Q: The target is a peptidylprolyl isomerase from Eubacteriales, possibly one domain of it, and the binder is an 88-residue minibinder. How does the starting design sit?
Target sequence: MKENMKCIVNGQALSKTEFNRQKEYLKASFNQRQMEWKEEEIENLALEQMIGQALLLQEAGKKEIKPSAEKIEQNVENVRSQFSTEEEFNQALESQNMTLEQLEADISKELSVNDFLEQTIPREETVVTEEEISAFYEQYKANAGDQAQSLELVKGQIEQILSQQKVGHAIGKVVEKLKTESQIETFI
Starting binder sequence: SLSWRDIFATFEYIFELLADKKNKQVQDFRRFILKKVREEAAKNGGDGDKVAKALKKILKKELKELRESEDYDPELDTIIFMLLVVVS

The predicted pose of the binder on its target:
């Protein structure tokens, strides 16, 4: 009961078992990316991600945002098609201690969250303007001097960088607002 | 203003977009600067403005050292500029 709870988000219990699984996922991800990590750092990040995901899923649920079975199946097939054989697909699942049902559940959650975010974040918050591109380029040119590439050569890259930044910021604002509206308890 | 996590994600995206995976000097710098983002976040309680200010100082120092180095790499120079603009 309380002994297996890591946190409670608006009355929803998130287990220590789930927290430990998230930590192991993060460690594997950092190792694959050749990034050093500390246990405290992983624990803080895992908890933050679990809480954020729980908040977003709760909001999607309130709005009855659920992917169809057909869309889940399509996304599973997209994953499966990246493997040459069914055996390779099954081995990839086993290496992550995952069943097909767990993959489908994870896909369903991801689809619900993405749909909720798309409906919630205004398009204008993620659109990059010509003025923003120009301002970024002028700072880049000022620092690069004679080595500056022309705007025409770097404009697409600048737009992609700014777009990624805006999307990440907008998602962060949604999560922070949900946190201020929520009851969150954490346990040792 | 940007959170430290926005800074981290943007830096990682810049390397994904611009960095040659076979360029050892750039990949070493990627690991170095991403680690510095996390260290500054821990030191400053996650305050994005303080993290950005600290990273700006670090990146200016690294750029100066790169330009004075016999191992100058124009790809890394461009990347450091892009990172500097993000935190400026």
């Amino acid at each position: 009961m309380k002994e297996n709870m890591k946190c409670i988000v608006n009355g929803q219990a998130l287990s220590k078992t789930e927290f430990n699984r998230q930590k192991e996922y993060l460690k594997a991800s950092f190792n694959q990316r050749q990034m050093e990590w500390k246990e405290e750092e992983i624990e803080n990040l895992a908890l933050e991600q679990m809480i954020g995901q729980a908040l977003l899923l709760q909001e999607a649920g309130k709005k009855e945002i659920k992917p169809s079975a057909e869309k889940i199946e399509q996304n599973v097939e997209n994953v499966r098609s990246q493997f040459s054989t069914e055996e390779e697909f099954n081995q990839a699942l086993e290496s992550q201690n995952m069943t097909l049902e767990q993959l489908e559940a994870d896909i369903s959650k991801e689809l619900s969250v993405n749909d909720f975010l798309e409906q919630t974040i205004p398009r204008e918050e993620t659109v990059v303007t010509e003025e923003e591109i120009s301002a970024f380029y002028e700072q880049y040119k000022a620092n690069a001097g004679d080595q500056a590439q022309s705007l025409e050569l770097v404009k697409g890259q600048i737009e992609q960088i700014l777009s990624q930044q805006k999307v990440g910021h907008a998602i962060g604002k949604v999560v922070e607002k949900l946190k201020t509206e929520s009851q969150i308890e954490t346990f040792i | 203003s940007l959170s430290w996590r926005d800074i981290f994600a943007t830096f990682e995206y810049i390397f994904e977009l611009l960095a040659d995976k076979k360029n050892k000097q750039v990949q070493d710098f990627r690991r170095f600067i991403l680690k510095k983002v996390r260290e500054e976040a821990a030191k400053n309680g996650g305050d994005g403005d303080k993290v950005a200010k600290a990273l700006k100082k670090i990146l200016k120092k690294e750029l100066k050292e790169l330009r004075e180095s016999e191992d100058y790499d124009p790809e890394l120079d461009t990347i450091i500029f892009m990172l500097l603009v993000v935190v400026s």

A: The binder lays helix 1 along two parts of the target. Its Tyr13, Ile14 and Leu17 pack around the target's Ile161, while Arg5 and Glu12 form salt bridges with the target's Glu48 and Arg33. Helix 2 brings Arg38 to the target's Glu41, and helix 4 rests Phe81, Met82 and Val85 on a surface that includes the target's Phe136 and Tyr140. All of this, structures and outcomes alike, is computed by a structural model; it is plausible but has not been measured.

Q: What would you expect if Glu12 to Thr, Arg30 to Phe, Tyr72 to Leu and Met82 to Ala were applied together?

A: Expect much weaker binding, probably; the starting design stays the current lead. Glu12 had a salt bridge with the target's Arg33, Arg30 a hydrogen bond to that residue's backbone, and Tyr72 a hydrogen bond to the target's Gln147. Met82, on helix 4, packed on the target's Phe136 and Tyr140. The model finds no dependable placement for the variant, so its new contacts can't be read. One likely factor is that Ala82 is too small to replace methionine's nonpolar surface.

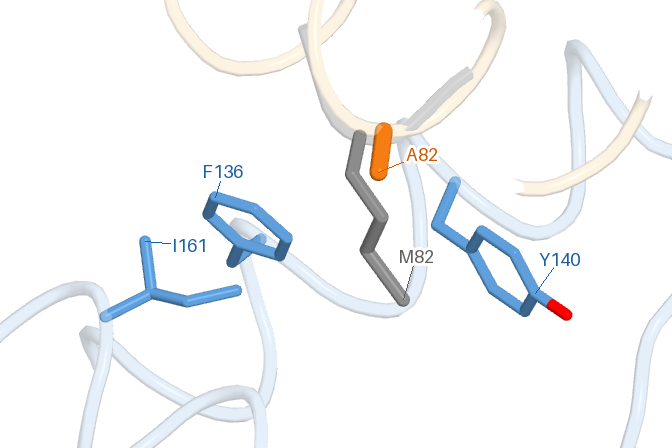
Met82 to Ala laid onto the earlier design's pose, with the old side chain gray, the new one orange and the target's Phe136, Tyr140 and Ile161 blue. Only one of the repeated predictions is pictured each time, with dashes for its possible hydrogen bonds; only those that persist from model to model count as bonds in the text.

Q: What is the expected outcome of Leu17 to Asn, Tyr72 to Gln and Asp77 to Tyr?

A: Probably much improved binding, and this variant becomes the current lead. On helix 1, Leu17 gives up its packing on the target's Gln157, Gln160 and Ile161, and Asn17 makes no lasting contact. Gln72, in a loop, likewise loses the hydrogen bond to the target's Gln147. On helix 4, though, Tyr77 now packs on Gln147, which Asp77 hardly reached, and the binder's Arg67 hydrogen-bonds to it. These contacts don't account for so large a gain, and the three mutations can't be separated.

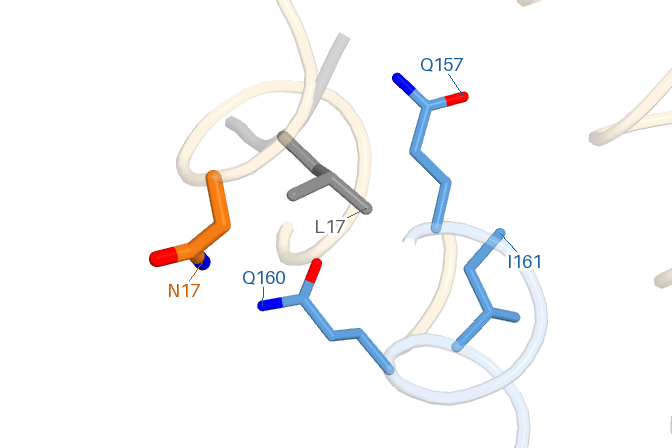
Leu17 to Asn, beside the target's Gln157, Gln160 and Ile161.

Q: Does the variant with Arg5 to Leu, Leu63 to Asp and Leu84 to Ala bind more tightly than the current lead?

A: No; binding is predicted to be far weaker, and the lead stays. Arg5, on helix 1, packed on the target's Glu48 and formed a salt bridge with it. Leu84, on helix 4, packed on the target's Asn143, which Leu63 of helix 3 only grazed. The variant has no reliable modelled placement. A reasonable inference is that uncharged Leu5 leaves Glu48 without its partner.

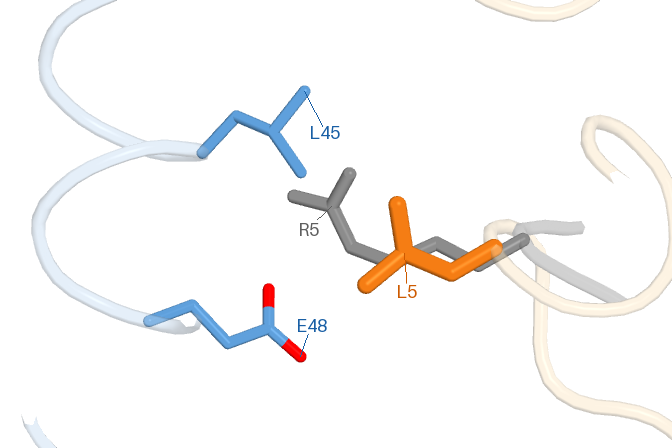
Arg5 to Leu, beside the target's Leu45 and Glu48.

Q: What if helix 1 takes four mutations: Arg5 to Lys, Phe8 to Trp, Ala9 to Tyr and Thr10 to Ser?

A: Expect much weaker binding, likely, so the lead is unchanged. Yet most contacts survive. Lys5 keeps the salt bridge with the target's Glu48, Trp8 still packs on the target's Met35, and Tyr9 makes only glancing contact with the target's Leu45 and Gln164. Ser10 keeps the hydrogen bond to Gln164 but loses the packing on the target's Gln165. Elsewhere, the binder's Arg30 loses its hydrogen bond to the backbone of the target's Arg33. The contacts don't explain so large a drop.

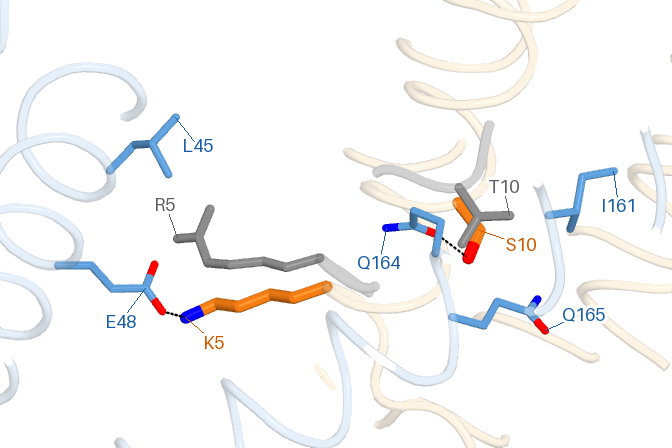
Arg5 to Lys and Thr10 to Ser, with the target's Leu45, Glu48, Ile161, Gln164 and Gln165.

Q: What is the expected outcome of Leu18 to Lys with Arg67 to Trp?

A: Probably much diminished binding; the lead holds. Leu18, on helix 1, packed on the target's Gln157 and Ile161, and Arg67, on helix 3, hydrogen-bonded to the target's Gln147. The model can't place this variant dependably. Lys18 probably hurts by bringing a positive charge to a spot where leucine met nonpolar Ile161, though Trp67 may contribute.

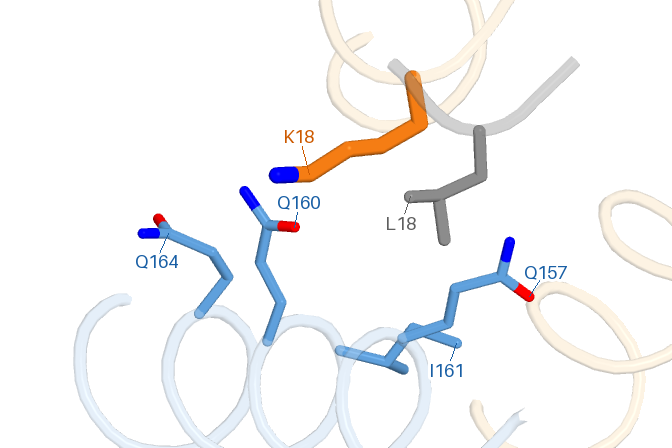
Leu18 to Lys, near the target's Gln157, Gln160, Ile161 and Gln164.

Q: Does the variant with Thr10 to Gln, Arg38 to Tyr, Arg67 to Thr and Val85 to Leu bind more tightly than the current lead?

A: No, the prediction is far weaker binding, and the lead remains. Arg38, on helix 2, had a salt bridge with the target's Glu41 and a hydrogen bond to the backbone of the target's Glu36. Thr10 had contacts with the target's Gln164 and Gln165, Arg67 with Gln147, and Val85 with Phe136, Gln139 and Tyr140. No trustworthy placement emerges for the replacements. Tyr38 carries no positive charge to answer Glu41, which may be part of the loss.

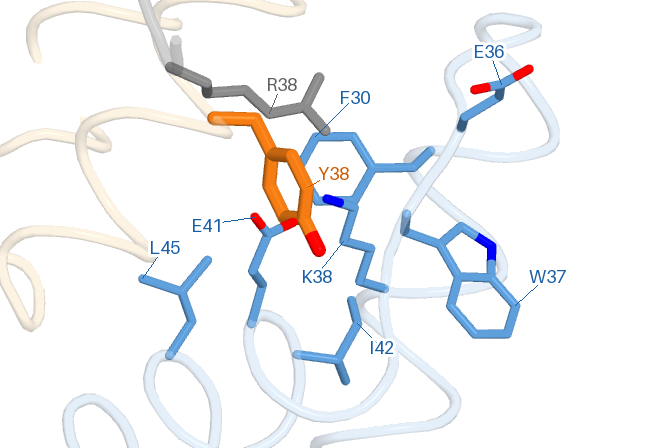
Arg38 to Tyr, with the target's Phe30, Glu36, Trp37, Lys38, Glu41, Ile42 and Leu45.

Q: What would you expect from Glu12 to Pro, Arg67 to Glu and Phe81 to Gln?

A: Expect much weaker binding, probably; the lead doesn't change. Pro12 loses the salt bridge with the target's Arg33, although the binder's Glu16 picks one up. Glu67 loses the hydrogen bond to the target's Gln147. Gln81 still packs on the target's Tyr140, Asn143 and Ala144, and its side chain hydrogen-bonds to Asn143's backbone, but it no longer packs on Gln147. A proline within helix 1 likely disturbs the helix, which could outweigh these trades.

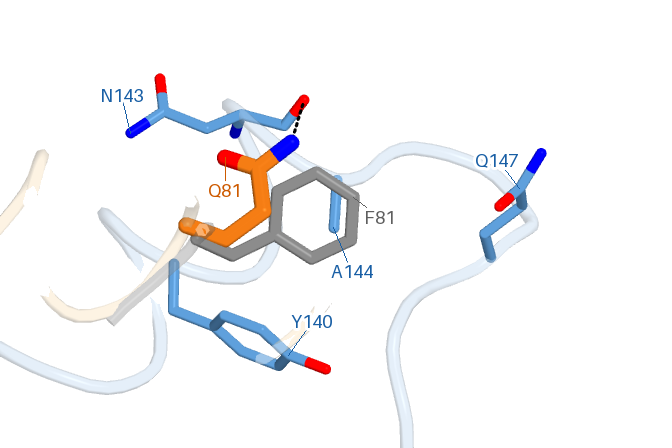
Phe81 to Gln, with the target's Tyr140, Asn143, Ala144 and Gln147.

Q: And the expected outcome of Lys35 to Asn, Phe81 to Leu, Leu84 to Tyr and Val85 to Ser?

A: Probably diminished binding, so the lead stays. On helix 2, Asn35 loses the salt bridge with the target's Glu36. On helix 4, Leu81 gives up packing on the target's Gln147, while Tyr84 still packs on Asn143. Ser85 gains a hydrogen bond to Asn143 and keeps the target's Phe136 and Tyr140, but loses Gln139. Asn35 is uncharged, so losing its attraction to Glu36 may contribute.

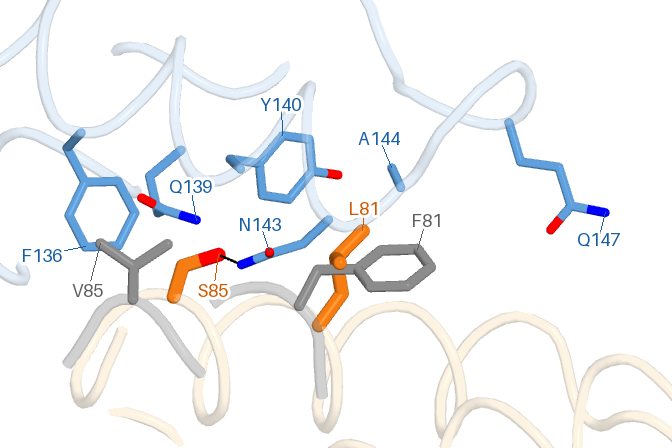
Phe81 to Leu and Val85 to Ser, with the target's Phe136, Gln139, Tyr140, Asn143, Ala144 and Gln147.

Q: Does the variant with Glu12 to His, Arg67 to Met, Tyr77 to Val and Ser88 to Gly bind more tightly than the current lead?

A: No, binding is predicted to be essentially unchanged, and the lead is kept. His12 packs on the target's Arg33 instead of forming a salt bridge, and the binder's Glu16 supplies one. Met67 packs on the target's Gln147 where Arg67 hydrogen-bonded, while Val77 hardly meets it. Gly88, at the chain's end, loses only a faint touch on the target's Gln139. Glu16's charge may compensate for the one removed at position 12.

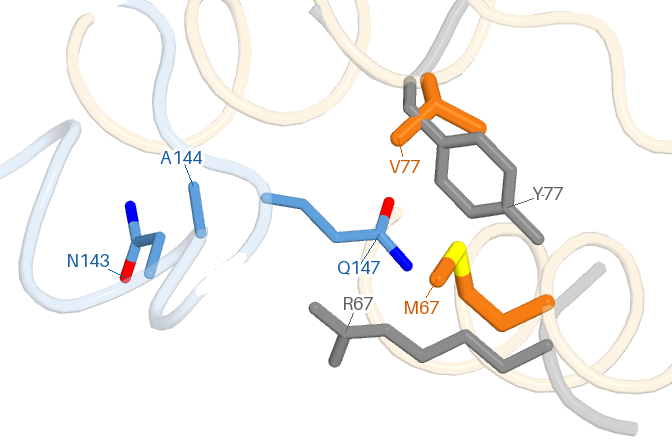
Arg67 to Met and Tyr77 to Val, with the target's Asn143, Ala144 and Gln147.

Q: What if Asp6 becomes Ala and Ser88 becomes Asp?

A: Expect much weaker binding, likely; the lead stands. In this lead, Asp6 on helix 1 only brushes the target's Gly168 and His169, and Ser88 only brushes Gln139. The variant can't be placed with any assurance. Ala6 removes an acidic group near His169, but contacts this light don't explain the size of the loss.

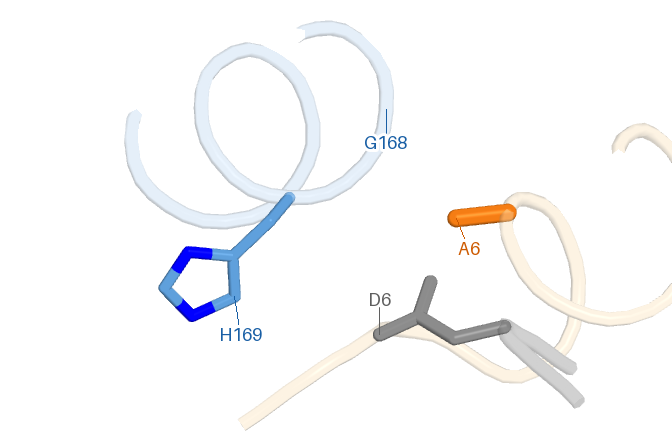
Asp6 to Ala, beside the target's Gly168 and His169.

Q: What is the expected outcome of Tyr13 to Phe with Asn17 to Leu, which restores the original residue at 17?

A: Probably improved binding, and this variant becomes the current lead. Phe13 keeps Tyr13's packing on the target's Gln160 and Gln164 and adds Ile161. Leu17 regains Gln157, Gln160 and Ile161, where Asn17 had no lasting contact. Phenylalanine, lacking tyrosine's hydroxyl, is less polar and may suit Ile161 better. The two mutations came together, so their shares are unknown.

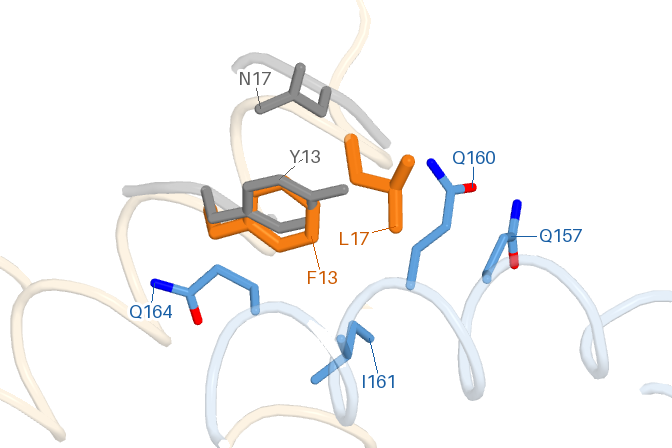
Tyr13 to Phe and Asn17 to Leu, with the target's Gln157, Gln160, Ile161 and Gln164.

Q: Does the variant with Phe13 to Ser, Phe81 to Ile and Val85 to Ile bind more tightly than the current lead?

A: No; binding is predicted to be weaker, and the lead remains. Ser13 loses the packing on the target's Gln160 and Ile161 and merely grazes Gln164. Ile81 keeps Tyr140, Asn143 and Ala144 but loses Gln147 and the backbone hydrogen bond to Asn143. Ile85 keeps all of Val85's packing. Ser13 is probably too small and polar to fill phenylalanine's place.

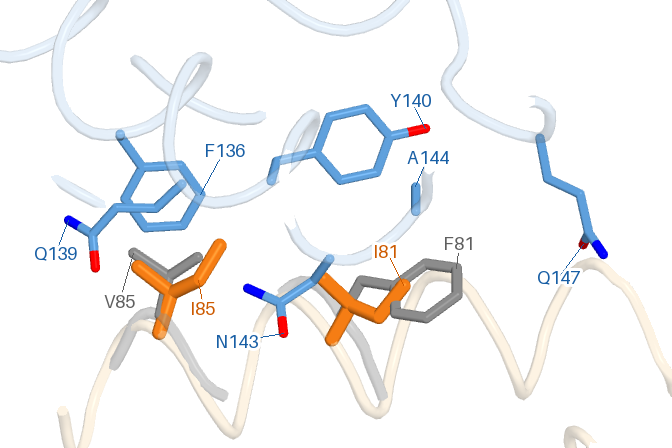
Phe81 to Ile and Val85 to Ile, with the target's Phe136, Gln139, Tyr140, Asn143, Ala144 and Gln147.

Q: What would you expect from Phe13 to Ala, Ile14 to Val and Arg31 to Glu?

A: Expect much weaker binding, probably; no change of lead. Ala13 packs only on the target's Gln164, losing Gln160 and Ile161. Val14 still packs on Ile161. On helix 2, Arg31 had a hydrogen bond to the target's Gln34, whereas Glu31 sits near the target's Glu36. Those like charges should repel, a likely contributor alongside the lost packing.

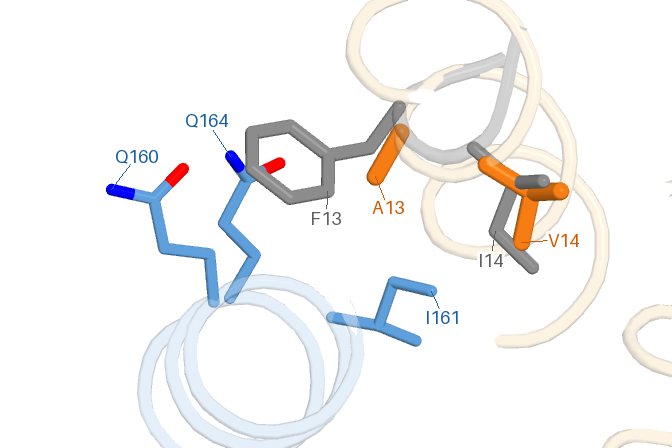
Phe13 to Ala and Ile14 to Val, with the target's Gln160, Ile161 and Gln164.

Q: What is the expected outcome of Asp6 to Glu, Glu12 to Leu, Gln72 to Tyr and Phe81 to Ser?

A: Probably improved binding; this variant becomes the current lead. Glu6 keeps the hydrogen bond to the target's His169 and now packs on it too. Leu12 packs on the target's Arg33, while the binder's Glu16 takes over the salt bridge there. Tyr72 packs on the target's Gln147 and hydrogen-bonds to it. Ser81 loses packing on Asn143 and Gln147 but keeps its backbone hydrogen bond to Asn143. The binder's Arg67 also gains a salt bridge with the target's Asp146. Glu6's longer acidic side chain may help it cover His169, but no single mutation can be credited.

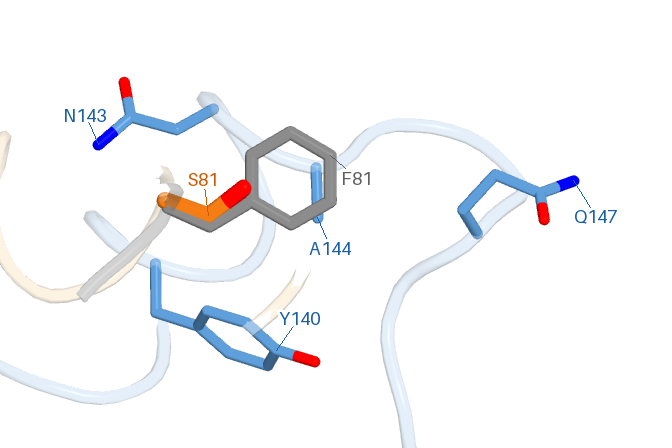
Phe81 to Ser, with the target's Tyr140, Asn143, Ala144 and Gln147.

Q: Does the variant with Ile14 to Val and Arg67 to His bind more tightly than the current lead?

A: No, binding is predicted to be essentially unchanged, so the lead stays. Val14 retains the packing on the target's Ile161. His67 loses the salt bridge with the target's Asp146 and barely meets Gln147. That salt bridge may therefore add little.

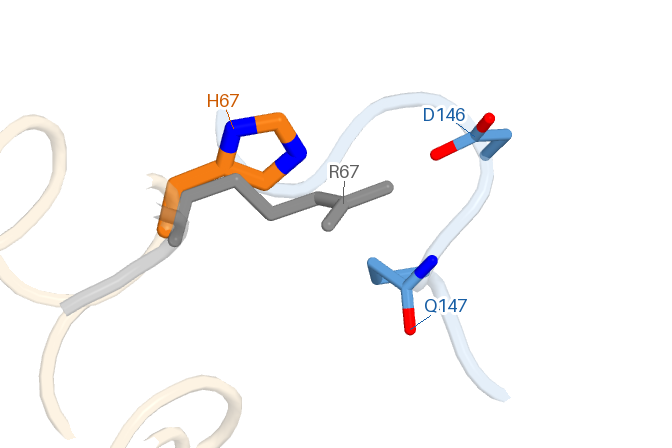
Arg67 to His, beside the target's Asp146 and Gln147.

Q: What if Ala9 becomes Thr, Glu16 becomes Ala and Arg67 becomes Glu?

A: Expect roughly unchanged binding; the lead is kept. Thr9 touches the target's Gln164 as lightly as Ala9 did. Ala16 drops the salt bridge with the target's Arg33, and Glu67 drops both the one with Asp146 and the packing on Gln147. The binder's Thr78 gains a hydrogen bond to the target's Gln149. The lost charge pairs may matter little in this setting.

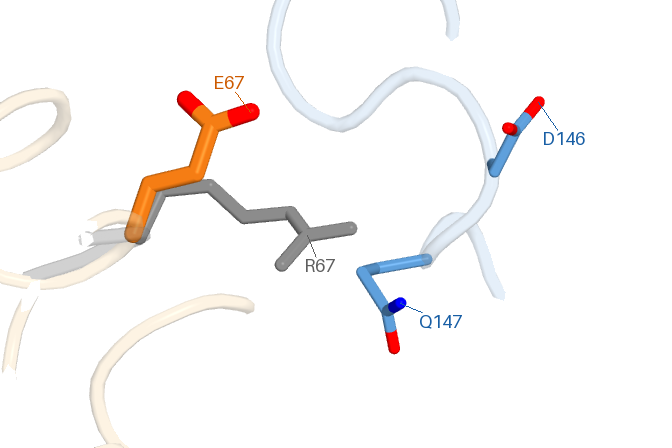
Arg67 to Glu, beside the target's Asp146 and Gln147.

Q: Which design is the overall best, then?

A: It is the variant that brought in Glu6, Leu12, Tyr72 and Ser81, with Phe13 and Tyr77 carried from earlier leads. It is predicted to bind far better than the starting design. Leu17 and Tyr72 match the start again, so five positions differ: 6, 12, 13, 77 and 81.
Final binder sequence: SLSWREIFATFLFIFELLADKKNKQVQDFRRFILKKVREEAAKNGGDGDKVAKALKKILKKELKELRESEDYDPELYTIISMLLVVVS

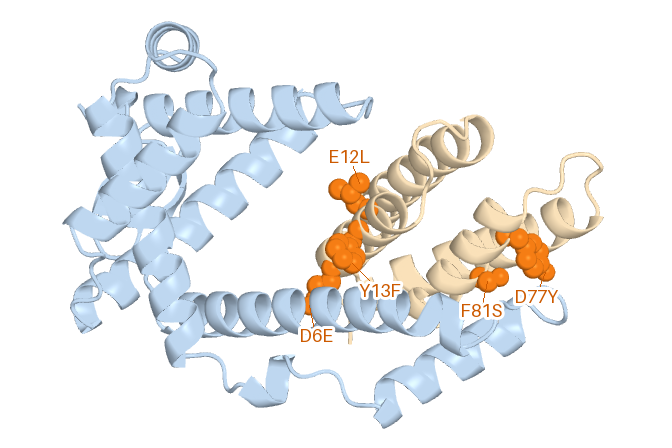
The whole final complex, with the target pale blue, the binder pale orange and the side chains that differ from the start shown as orange spheres.

Q: What does this target want from a binder?

A: The predictions favor a nonpolar face on helix 1 against the target's Ile161. Phe13 is the preferred side chain there; the variants with Ser or Ala did worse, though always alongside other mutations. Ile14 can apparently shrink to Val. Leu18 looks worth keeping nonpolar, while position 17 is unsettled, since both Asn and Leu arrived in improved variants.

Around that face, charge should match. Keep Arg5 facing the target's Glu48, Arg38 facing Glu41 and Lys35 facing Glu36, and avoid an acid at 31. An acid at 6 suits His169, with Glu in the best design. Position 12 accepts Leu, but proline is a poor risk in the helix. Salt bridges from Glu16 and Arg67 seem dispensable in the final setting.

On helix 4, keep Met82 and Val85 against the target's Phe136 and Tyr140. Ser81 works in the best design, so a large side chain isn't essential there. Tyr72 and Tyr77 both pack on the target's Gln147, but their separate value is unproven. Most mutations came in groups, so these are leanings to test, not rules.